An arginine projects from a target helix at the centre of this site, with other arginines and an exposed glycine nearby. The target is a putative pre-16S rRNA nuclease from Burkholderiales, and the binder is a 66-residue miniprotein. Every structure and every verdict on binding here comes from computation, not experiment.

Target: MPGEPRRAGAEETLLAFDFGTKKIGIAIGNTLTRQATPMEIIHSEVRDVRFGRIAALLREWQPQRLIVGLALAADGGEQEATARCRRFANQLHGRFGLPVELVDERGSSMQAQALLGTNAPDDAAAAAVILQRYLDSLPA

Starting binder: MITLREFAKKHNLPEGIVRTVAVDLLEDEFGEPNDPDYFERGQKEYDIPYSEEKLEKKAKKYFKIR

Backbone model:
């Protein structure tokens, strides 16, 4: 399964990440249902707490592919947050050996708030928006 | 001394997950690598020996092992 080219119709379980220096939002989805669901928020900036929780989630859900939101500037340019997202994606790939896709996350928090209709945005909902963008990009 | 493959088998852990423990050991000793290909080369390191004591100490932060 690892290293196989992505194919339309092949079922994959996915985890998506809205990376931040203080919090990481996480969502889960599946290419068969094509629906993303918020799952949790990691509230720590400590390395072994973050990757330990991620390792537990990978062991539990056994996803085939990971999604990381790319924090581009409003004009689409690179910024320090963008570099941190790329570094996080590289860490996921290096530590766990899974393919990692980068997805433009501009406006994801605002979109998550609008979709949920709640008064409090959260990073797990933003991660679900990011994952839904990936799922919507796949061929029908 | 123990390899990651032997360590995974000994503790009944998936091989794909034990590698994160070795990355922590390497980062503690050498700092976070700047080289984007570093993790790709690390896939061949499942048969390189590590200190069993150091691996167990790190692994206990991630997993429940005996």
């Amino acid at each position: 399964m690892p290293g196989e080219p992505r194919r339309a119709g092949a079922e994959e379980t996915l985890l998506a990440f809205d990376f931040g220096t203080k919090k990481i939002g996480i969502a889960i989805g599946n290419t068969l249902t094509r629906q993303a669901t918020p799952m949790e928020i990691i509230h720590s900036e400590v390395r072994d707490v973050r990757f330990g929780r991620i390792a537990a989630l990978l062991r539990e859900w056994q996803p085939q592919r990971l999604i990381v939101g790319l924090a581009l500037a409003a004009d689409g340019g690179e910024q320090e947050a963008t570099a941190r997202c790329r570094r996080f994606a590289n860490q996921l790939h290096g530590r766990f050996g899974l393919p990692v896709e980068l997805v433009d996350e501009r406006g994801s928090s605002m979109q998550a708030q609008a979709l949920l209709g709640t008064n409090a945005p959260d990073d797990a909902a933003a991660a679900a928006v990011i994952l839904q963008r990936y799922l919507d990009s796949l061929p029908a | 001394m123990i390899t990651l493959r032997e360590f995974a088998k000994k503790h009944n852990l998936p091989e794909g997950i034990v590698r994160t423990v070795a990355v922590d050991l390497l980062e503690d000793e050498f700092g976070e690598p700047n080289d984007p290909d570093y993790f790709e080369r690390g896939q061949k390191e499942y048969d390189i020996p590590y200190s069993e004591e150091k691996l167990e100490k790190k692994a206990k932060k991630y997993f429940k092992i005996r």

The binder lays helix 2 against target Arg95, the central arginine, and Arg47. The following loop reaches target Arg87, helix 3 covers target Gly94, and helix 4 meets target Asp48 and Phe51. Each step changes binder residues in the best design so far, and only improvements carry forward.

Q: Step 1 changes Phe30 to Leu, Glu32 to Gln, Arg41 to Ile and Glu45 to Phe. Only the loop's Glu32 has steady contacts, a salt bridge to target Arg87 and a hydrogen bond to target Gln91. What is this likely to do to binding?

A: Likely enhance it, so the changes stay. Gln32 hydrogen-bonds to target Arg87, as does binder Tyr38, and binder Thr20 gains a backbone-to-backbone bond with target Arg95. A neutral amide appears sufficient at 32, though no single change can take the credit.

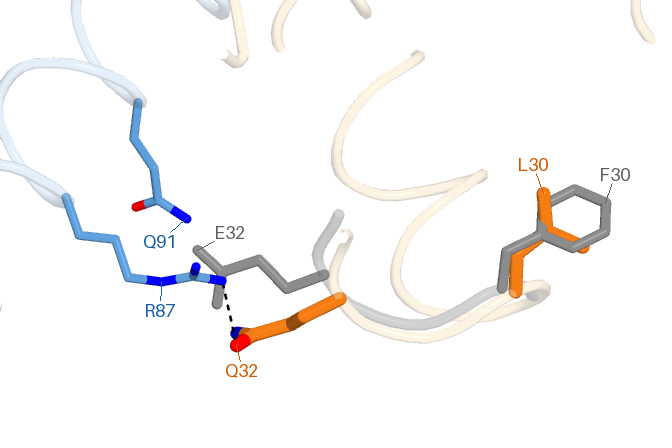
Glu32 to Gln and Phe30 to Leu near target Arg87 and Gln91, with old side chains gray, new ones orange and target residues blue. The close-ups each come from a single predicted structure, whose polar contacts are dashed; the text counts only contacts that most of the models share.

Q: Step 2 changes Arg19 to Glu, Asp28 to Glu and Asp37 to Gln. In helix 2, Arg19 rests on target Arg95 and Asp28 pairs with target Arg47. Does the variant bind more tightly?

A: No; predicted binding is far weaker, with no reliable placement. An acid at 19 or a longer one at 28 may unsettle the helix.

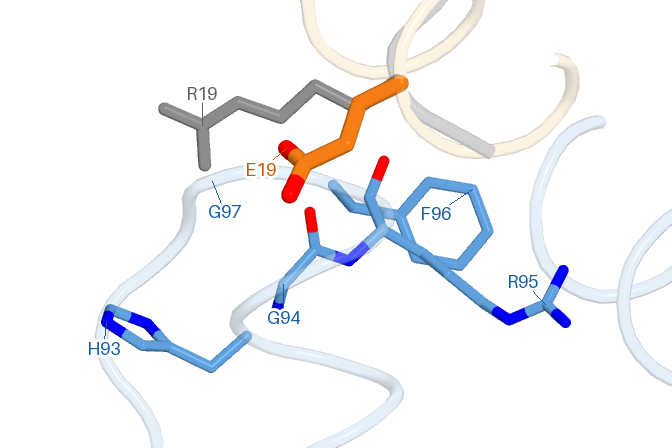
Arg19 to Glu, overlaid on the earlier pose, beside target Gly94, Arg95 and Phe96.

Q: Step 3 changes Val18 to Thr, Pro33 to Leu and Asp35 to Glu. Only the loop's Pro33 even grazes the target, at Arg87. Does the variant retain less affinity?

A: No, it is predicted to hold more, and it carries forward. The Leu33 backbone and binder Asn34 now hydrogen-bond to target Arg87, which binder Tyr38 releases, while Glu35 brushes target Asn90. Removing proline's constraint may let the loop fit around the arginine.

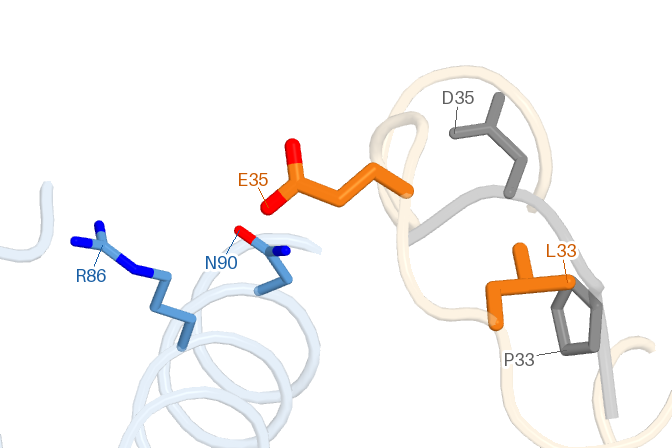
Pro33 to Leu and Asp35 to Glu, with target Arg86 and Asn90.

Q: Step 4 changes Thr20 to Trp, Asp24 to Tyr and Asp28 to His, along helix 2. Thr20 hydrogen-bonds to target Arg95, Asp24 bridges target Arg47 and Arg95, and Asp28 also pairs with Arg47. What is the likely effect on binding?

A: It likely falls sharply, and no convincing complex forms. Bulky rings probably crowd the arginines while depriving them of acidic partners.

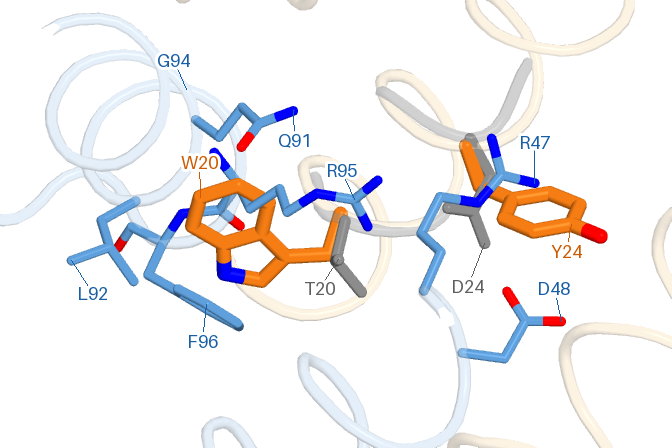
Thr20 to Trp and Asp24 to Tyr, overlaid on the earlier pose, near target Arg47 and Arg95.

Q: Step 5 changes Asp28 to Ser, Leu33 to Ile, Asn34 to Glu and Phe39 to Tyr. Asp28 engages target Arg47, the loop pair holds target Arg87, and Phe39 in helix 3 covers target His93, Gly94 and Gly97. Is binding tighter?

A: No; it is computed to be much weaker. Tyr39 keeps the packing and Glu34 forms a salt bridge with target Arg87, but Ser28 loses its partner and Ile33 lacks the backbone bond. Those losses plausibly outweigh the new charge pair.

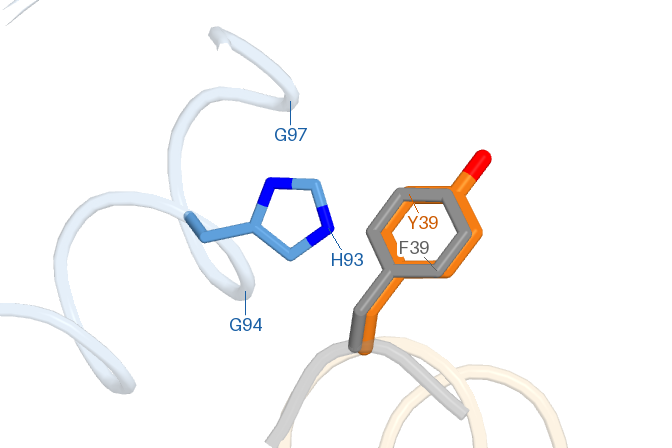
Phe39 to Tyr against target His93, Gly94 and Gly97.

Q: Step 6 changes Tyr38 to Phe, Ile48 to Tyr and Tyr62 to Asn. Tyr38 lies on target Asn90 and Gln91, while Tyr62 in helix 4 hydrogen-bonds to target Asp48 and covers target Phe51 and Gly52. Does less affinity remain?

A: Yes, far less is predicted, and the binder's position is uncertain. Asparagine may be too small to replace the ring at 62.

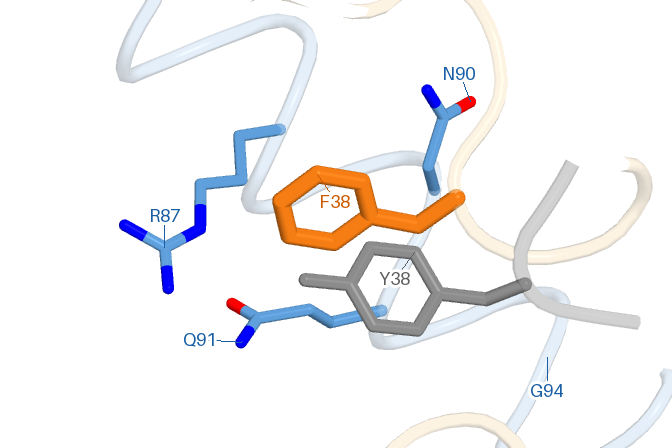
Tyr38 to Phe near target Arg87, Asn90 and Gln91.

Q: Step 7 changes Thr20 to Gln, Tyr38 to Asn, Lys58 to Glu and Ile65 to Gln. Thr20 holds target Arg95, Tyr38 meets target Asn90 and Gln91, and Lys58 in helix 4 sits near the like-charged target Arg47. What is this likely to do to binding?

A: Likely diminish it greatly, leaving no dependable arrangement. Any relief of repulsion at 58 seems outweighed, perhaps by poorer fit at 20 or 38.

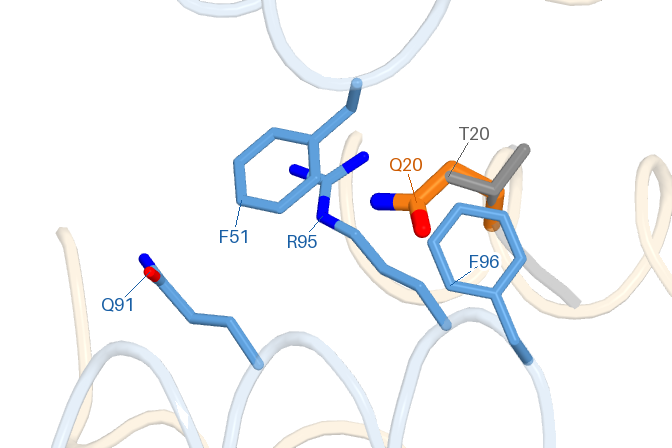
Thr20 to Gln, overlaid on the earlier pose, near target Arg95 and Phe96.

Q: Step 8 changes Asp24 to Val, Asn34 to Glu and Phe63 to Tyr. Asp24 bridges target Arg47 and Arg95, Asn34 bonds to target Arg87, and Phe63 has no lasting contact. Does the variant bind more tightly?

A: No; modelled binding is far weaker, without a settled complex. Valine cannot balance either arginine's charge, making it a natural suspect.

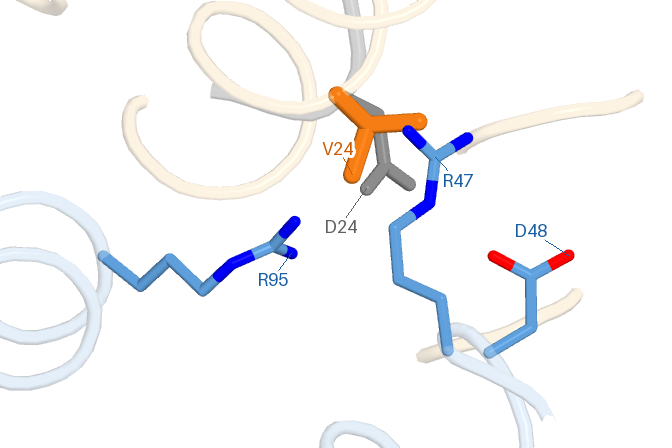
Asp24 to Val, overlaid on the earlier pose, near target Arg47, Asp48 and Arg95.

Q: Step 9 changes Tyr46 to Leu in helix 3 and Phe63 to Tyr in the tail. Neither residue consistently touches the target. Does the variant retain less affinity?

A: No, it is expected to hold more, and both changes stay. Neither new residue makes a steady contact, so the cause is unclear. Elsewhere, binder Tyr62 now packs against target Asp48, and binder Asp24 no longer sits close to that like charge.

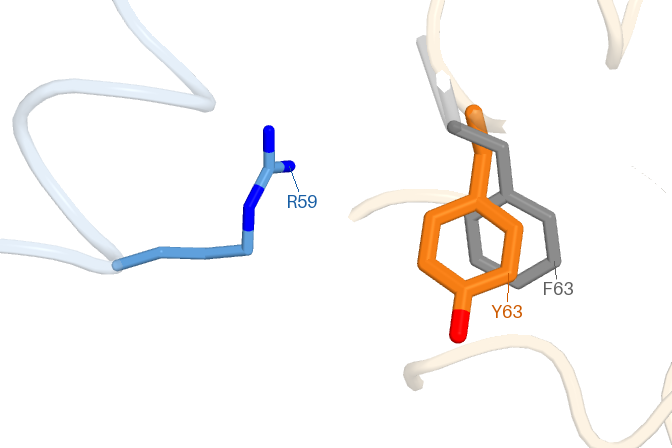
Phe63 to Tyr, with target Arg59.

Q: Step 10 changes Thr20 to Ser, Gln32 to Asp, Ile48 to Ala and Ser51 to Glu. Thr20 bonds to target Arg95 and Gln32 to target Arg87; the others lack steady partners. What is likely to happen to binding?

A: It likely drops steeply. Ser20 loses the backbone-to-backbone bond, Asp32 only skims target Arg87, and binder Leu33 and Asn34 let go of it. Loop geometry seems to matter more than opposite charge.

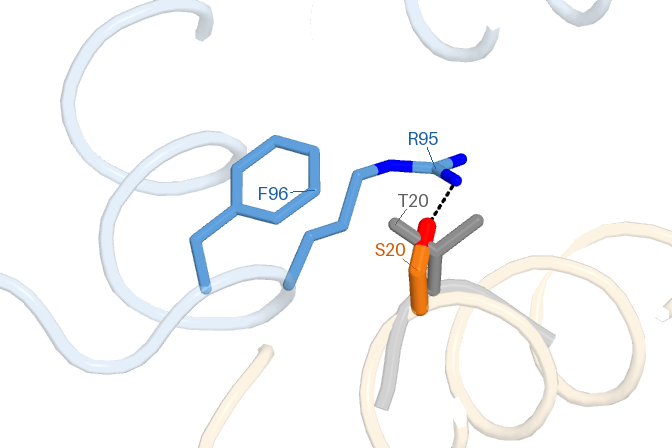
Thr20 to Ser beside target Arg95 and Phe96.

Q: Step 11 changes Thr20 to Ile and Glu27 to Ser in helix 2. Both old residues engage target Arg95, and Glu27 also reaches target Arg47 and Gln91. Is binding tighter?

A: No; it is predicted to be much weaker, with no trustworthy placement. Serine lacks glutamate's reach and charge, and isoleucine is bulkier than threonine, so either could be responsible.

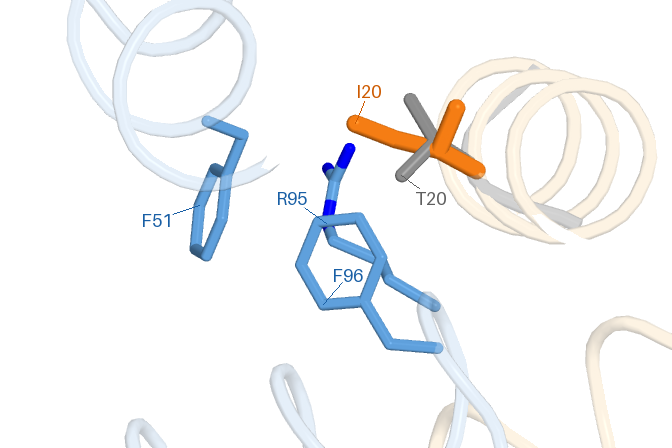
Thr20 to Ile, overlaid on the earlier pose, near target Phe51, Arg95 and Phe96.

Q: Step 12 changes Val23 to Met, Glu27 to Met and Asp28 to Glu. Val23 nestles against target Gly94 and Arg95, Glu27 bridges target Arg47 and Arg95, and Asp28 pairs with Arg47. Does less affinity remain?

A: Yes, far less in the model, which finds no clear complex. Losing the charge at 27 is a plausible cause, as is crowding at 23.

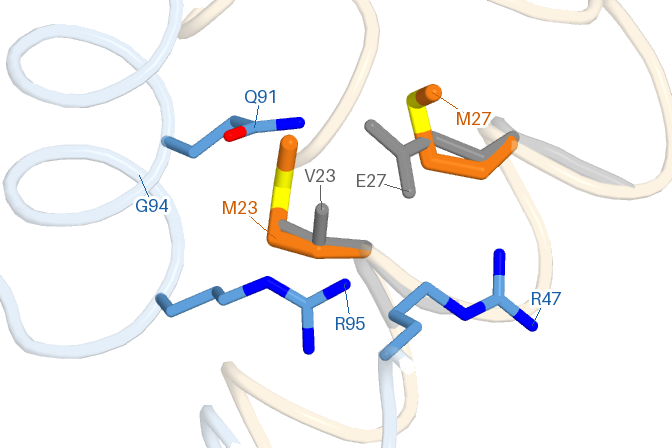
Glu27 to Met and Val23 to Met, overlaid on the earlier pose, near target Arg47, Gly94 and Arg95.

Q: Step 13 changes Val23 to Tyr, Pro36 to Ser, Tyr38 to Val and Lys61 to Arg. Val23 and Tyr38 pack along the target's Arg95 helix, Pro36 grazes target Asn90, and Lys61 pairs with target Asp48. What is this likely to do to binding?

A: Likely diminish it severely, with no credible placement. Adding bulk at 23 while removing it at 38 may spoil the fit.

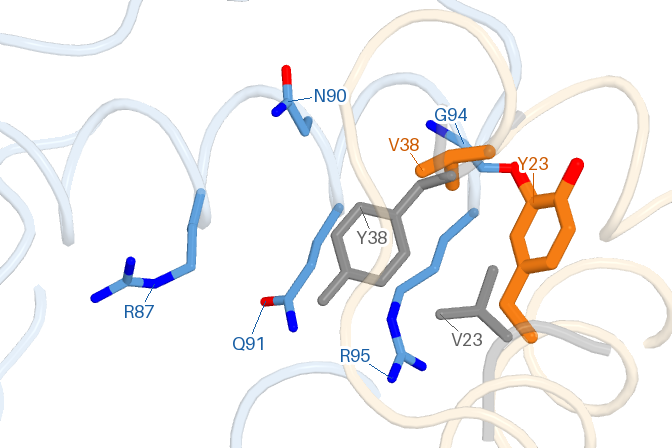
Val23 to Tyr and Tyr38 to Val near target Asn90, Gln91, Gly94 and Arg95.

Q: Step 14 changes Asp28 to Trp and Tyr38 to Phe. Asp28 pairs with target Arg47, and Tyr38 rests on target Asn90 and Gln91. Does the variant bind more tightly?

A: No; computed binding is far weaker and the complex is unresolved. Tryptophan cannot keep the salt bridge, though the missing hydroxyl at 38 may also matter.

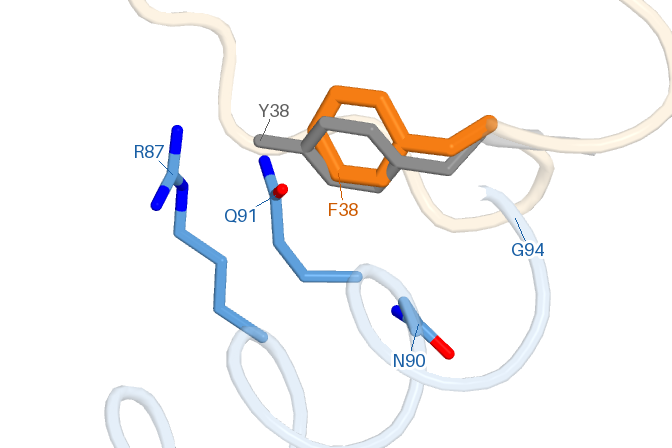
Tyr38 to Phe beside target Asn90, Gln91 and Gly94.

Q: Step 15 changes Arg19 to Glu, Leu33 to Phe and Lys58 to Arg. Arg19 lies across target Arg95 and Phe96, Leu33's backbone bonds to target Arg87, and Lys58 neighbours target Arg47. Does the variant retain less affinity?

A: Yes, much less is predicted. Glu19 and Phe33 make only glancing contact, binder Gln32 loses target Arg87, and Arg58 preserves the repulsion. Position 19 may depend more on a long side chain's packing than on charge matching.

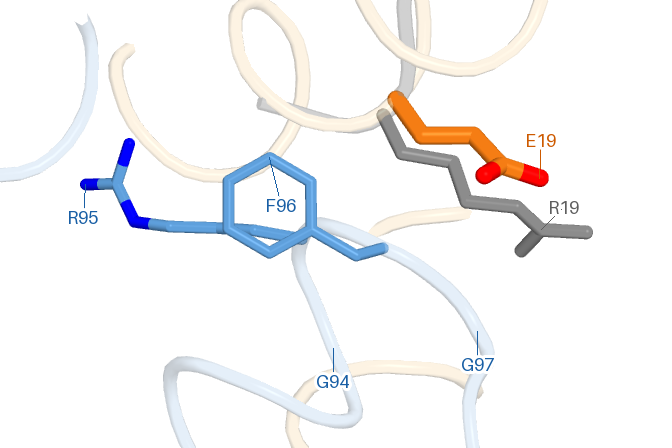
Arg19 to Glu near target Gly94, Arg95 and Phe96.

Q: Step 16 changes Arg19 to Ser, Glu27 to Asn and Phe39 to Leu. Arg19 and Phe39 cover the target from His93 to Gly97, and Glu27 bridges target Arg47 and Arg95. What is the likely effect on binding?

A: Likely a large loss, with no well-defined complex. All three side chains shrink, probably sacrificing packing and charge pairing together.

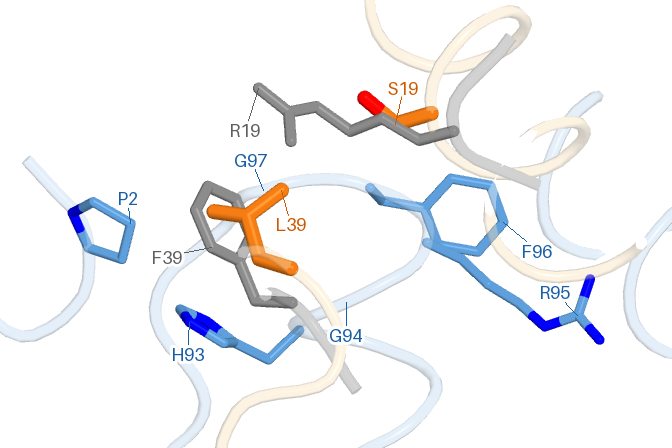
Phe39 to Leu and Arg19 to Ser around target His93 through Gly97.

Q: Step 17 changes Thr18 to Val, Gln32 to Glu and Glu35 to Asp, restoring starting residues. Gln32 bonds to target Arg87, Glu35 brushes target Asn90, and Thr18 has no steady partner. Is binding tighter?

A: No; it is expected to be far weaker. Glu32 gains a salt bridge to target Arg87 and Asp35 a hydrogen bond to target Asn90, but binder Leu33 and Asn34 release the arginine. As in step 10, an acid at 32 may disturb this loop's bonding.

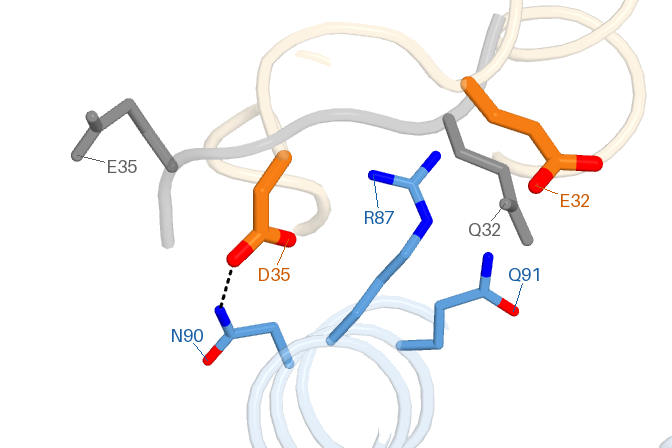
Gln32 to Glu and Glu35 to Asp near target Arg87 and Asn90.

Q: Step 18 changes Tyr38 to Phe, Gln43 to Asp and Lys60 to Glu. Only Tyr38 steadily touches the target, at Asn90 and Gln91. Does less affinity remain?

A: Yes, far less by prediction. Phe38 packs as before, yet binder Thr20 and Gln32 lose hydrogen bonding and binder Val23 leaves target Gly94. Contacts at the changed positions do not explain this.

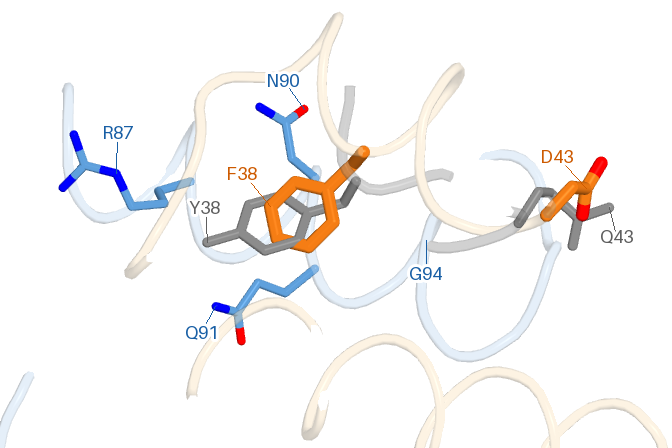
Tyr38 to Phe and Gln43 to Asp, with target Asn90 and Gln91.

Q: Step 19 changes Gly16 to Glu, Val23 to Tyr, Tyr38 to His and Phe39 to His. Gly16 in helix 2 skims target Arg95 and Phe96, and the others pack between target Asn90 and Gly97. What is this likely to do to binding?

A: Likely diminish it greatly. Glu16 gains a salt bridge to target Arg59, but His38 loses target Gln91 and binder Leu33 loses its bond to target Arg87. Tyr23 and His39 still pack, though histidine's smaller, more polar ring may cover this surface less well.

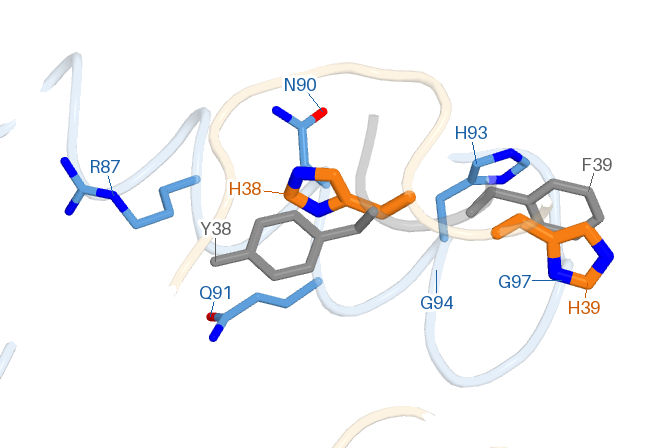
Phe39 to His and Tyr38 to His near target Asn90, Gln91, His93 and Gly94.

The best design overall comes from step 9, includes the changes of steps 1 and 3, and is predicted to bind far better than the start: MITLREFAKKHNLPEGITRTVAVDLLEDELGQLNEPDYFEIGQKFLDIPYSEEKLEKKAKKYYKIR

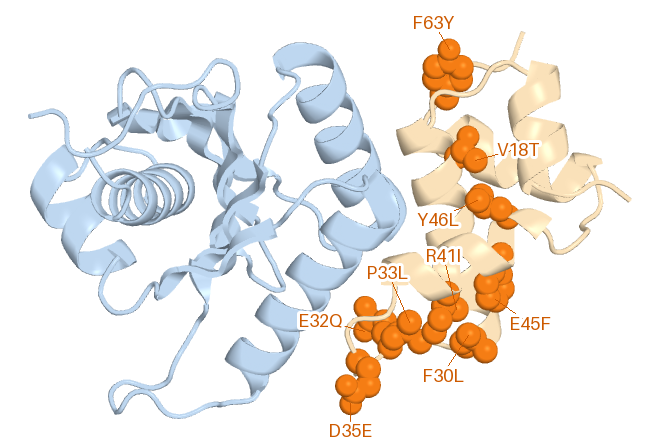
The final complex, with the target pale blue, the binder pale orange and side chains that differ from the start as orange spheres.

The predictions favor an acidic face on binder helix 2, with Asp24, Glu27 and Asp28 meeting the target's Arg47 and Arg95 patch. Beside these, they favor compact Thr20 and Val23 and a long Arg19 against target Arg95. At target Arg87 they prefer neutral hydrogen bonds, from binder Gln32, Asn34 and the Leu33 backbone. Binder Tyr38, Phe39 and Tyr62 supply aromatic rings to lie on the target's helices, where glycines leave room, and binder Lys61 pairs with target Asp48.

Because the changes came in groups, each preference is an inference. Together, the predictions argue against removing the helix 2 acids, enlarging positions 20 or 23, shrinking the aromatic contacts, or trading the loop's hydrogen bonds for a new salt bridge.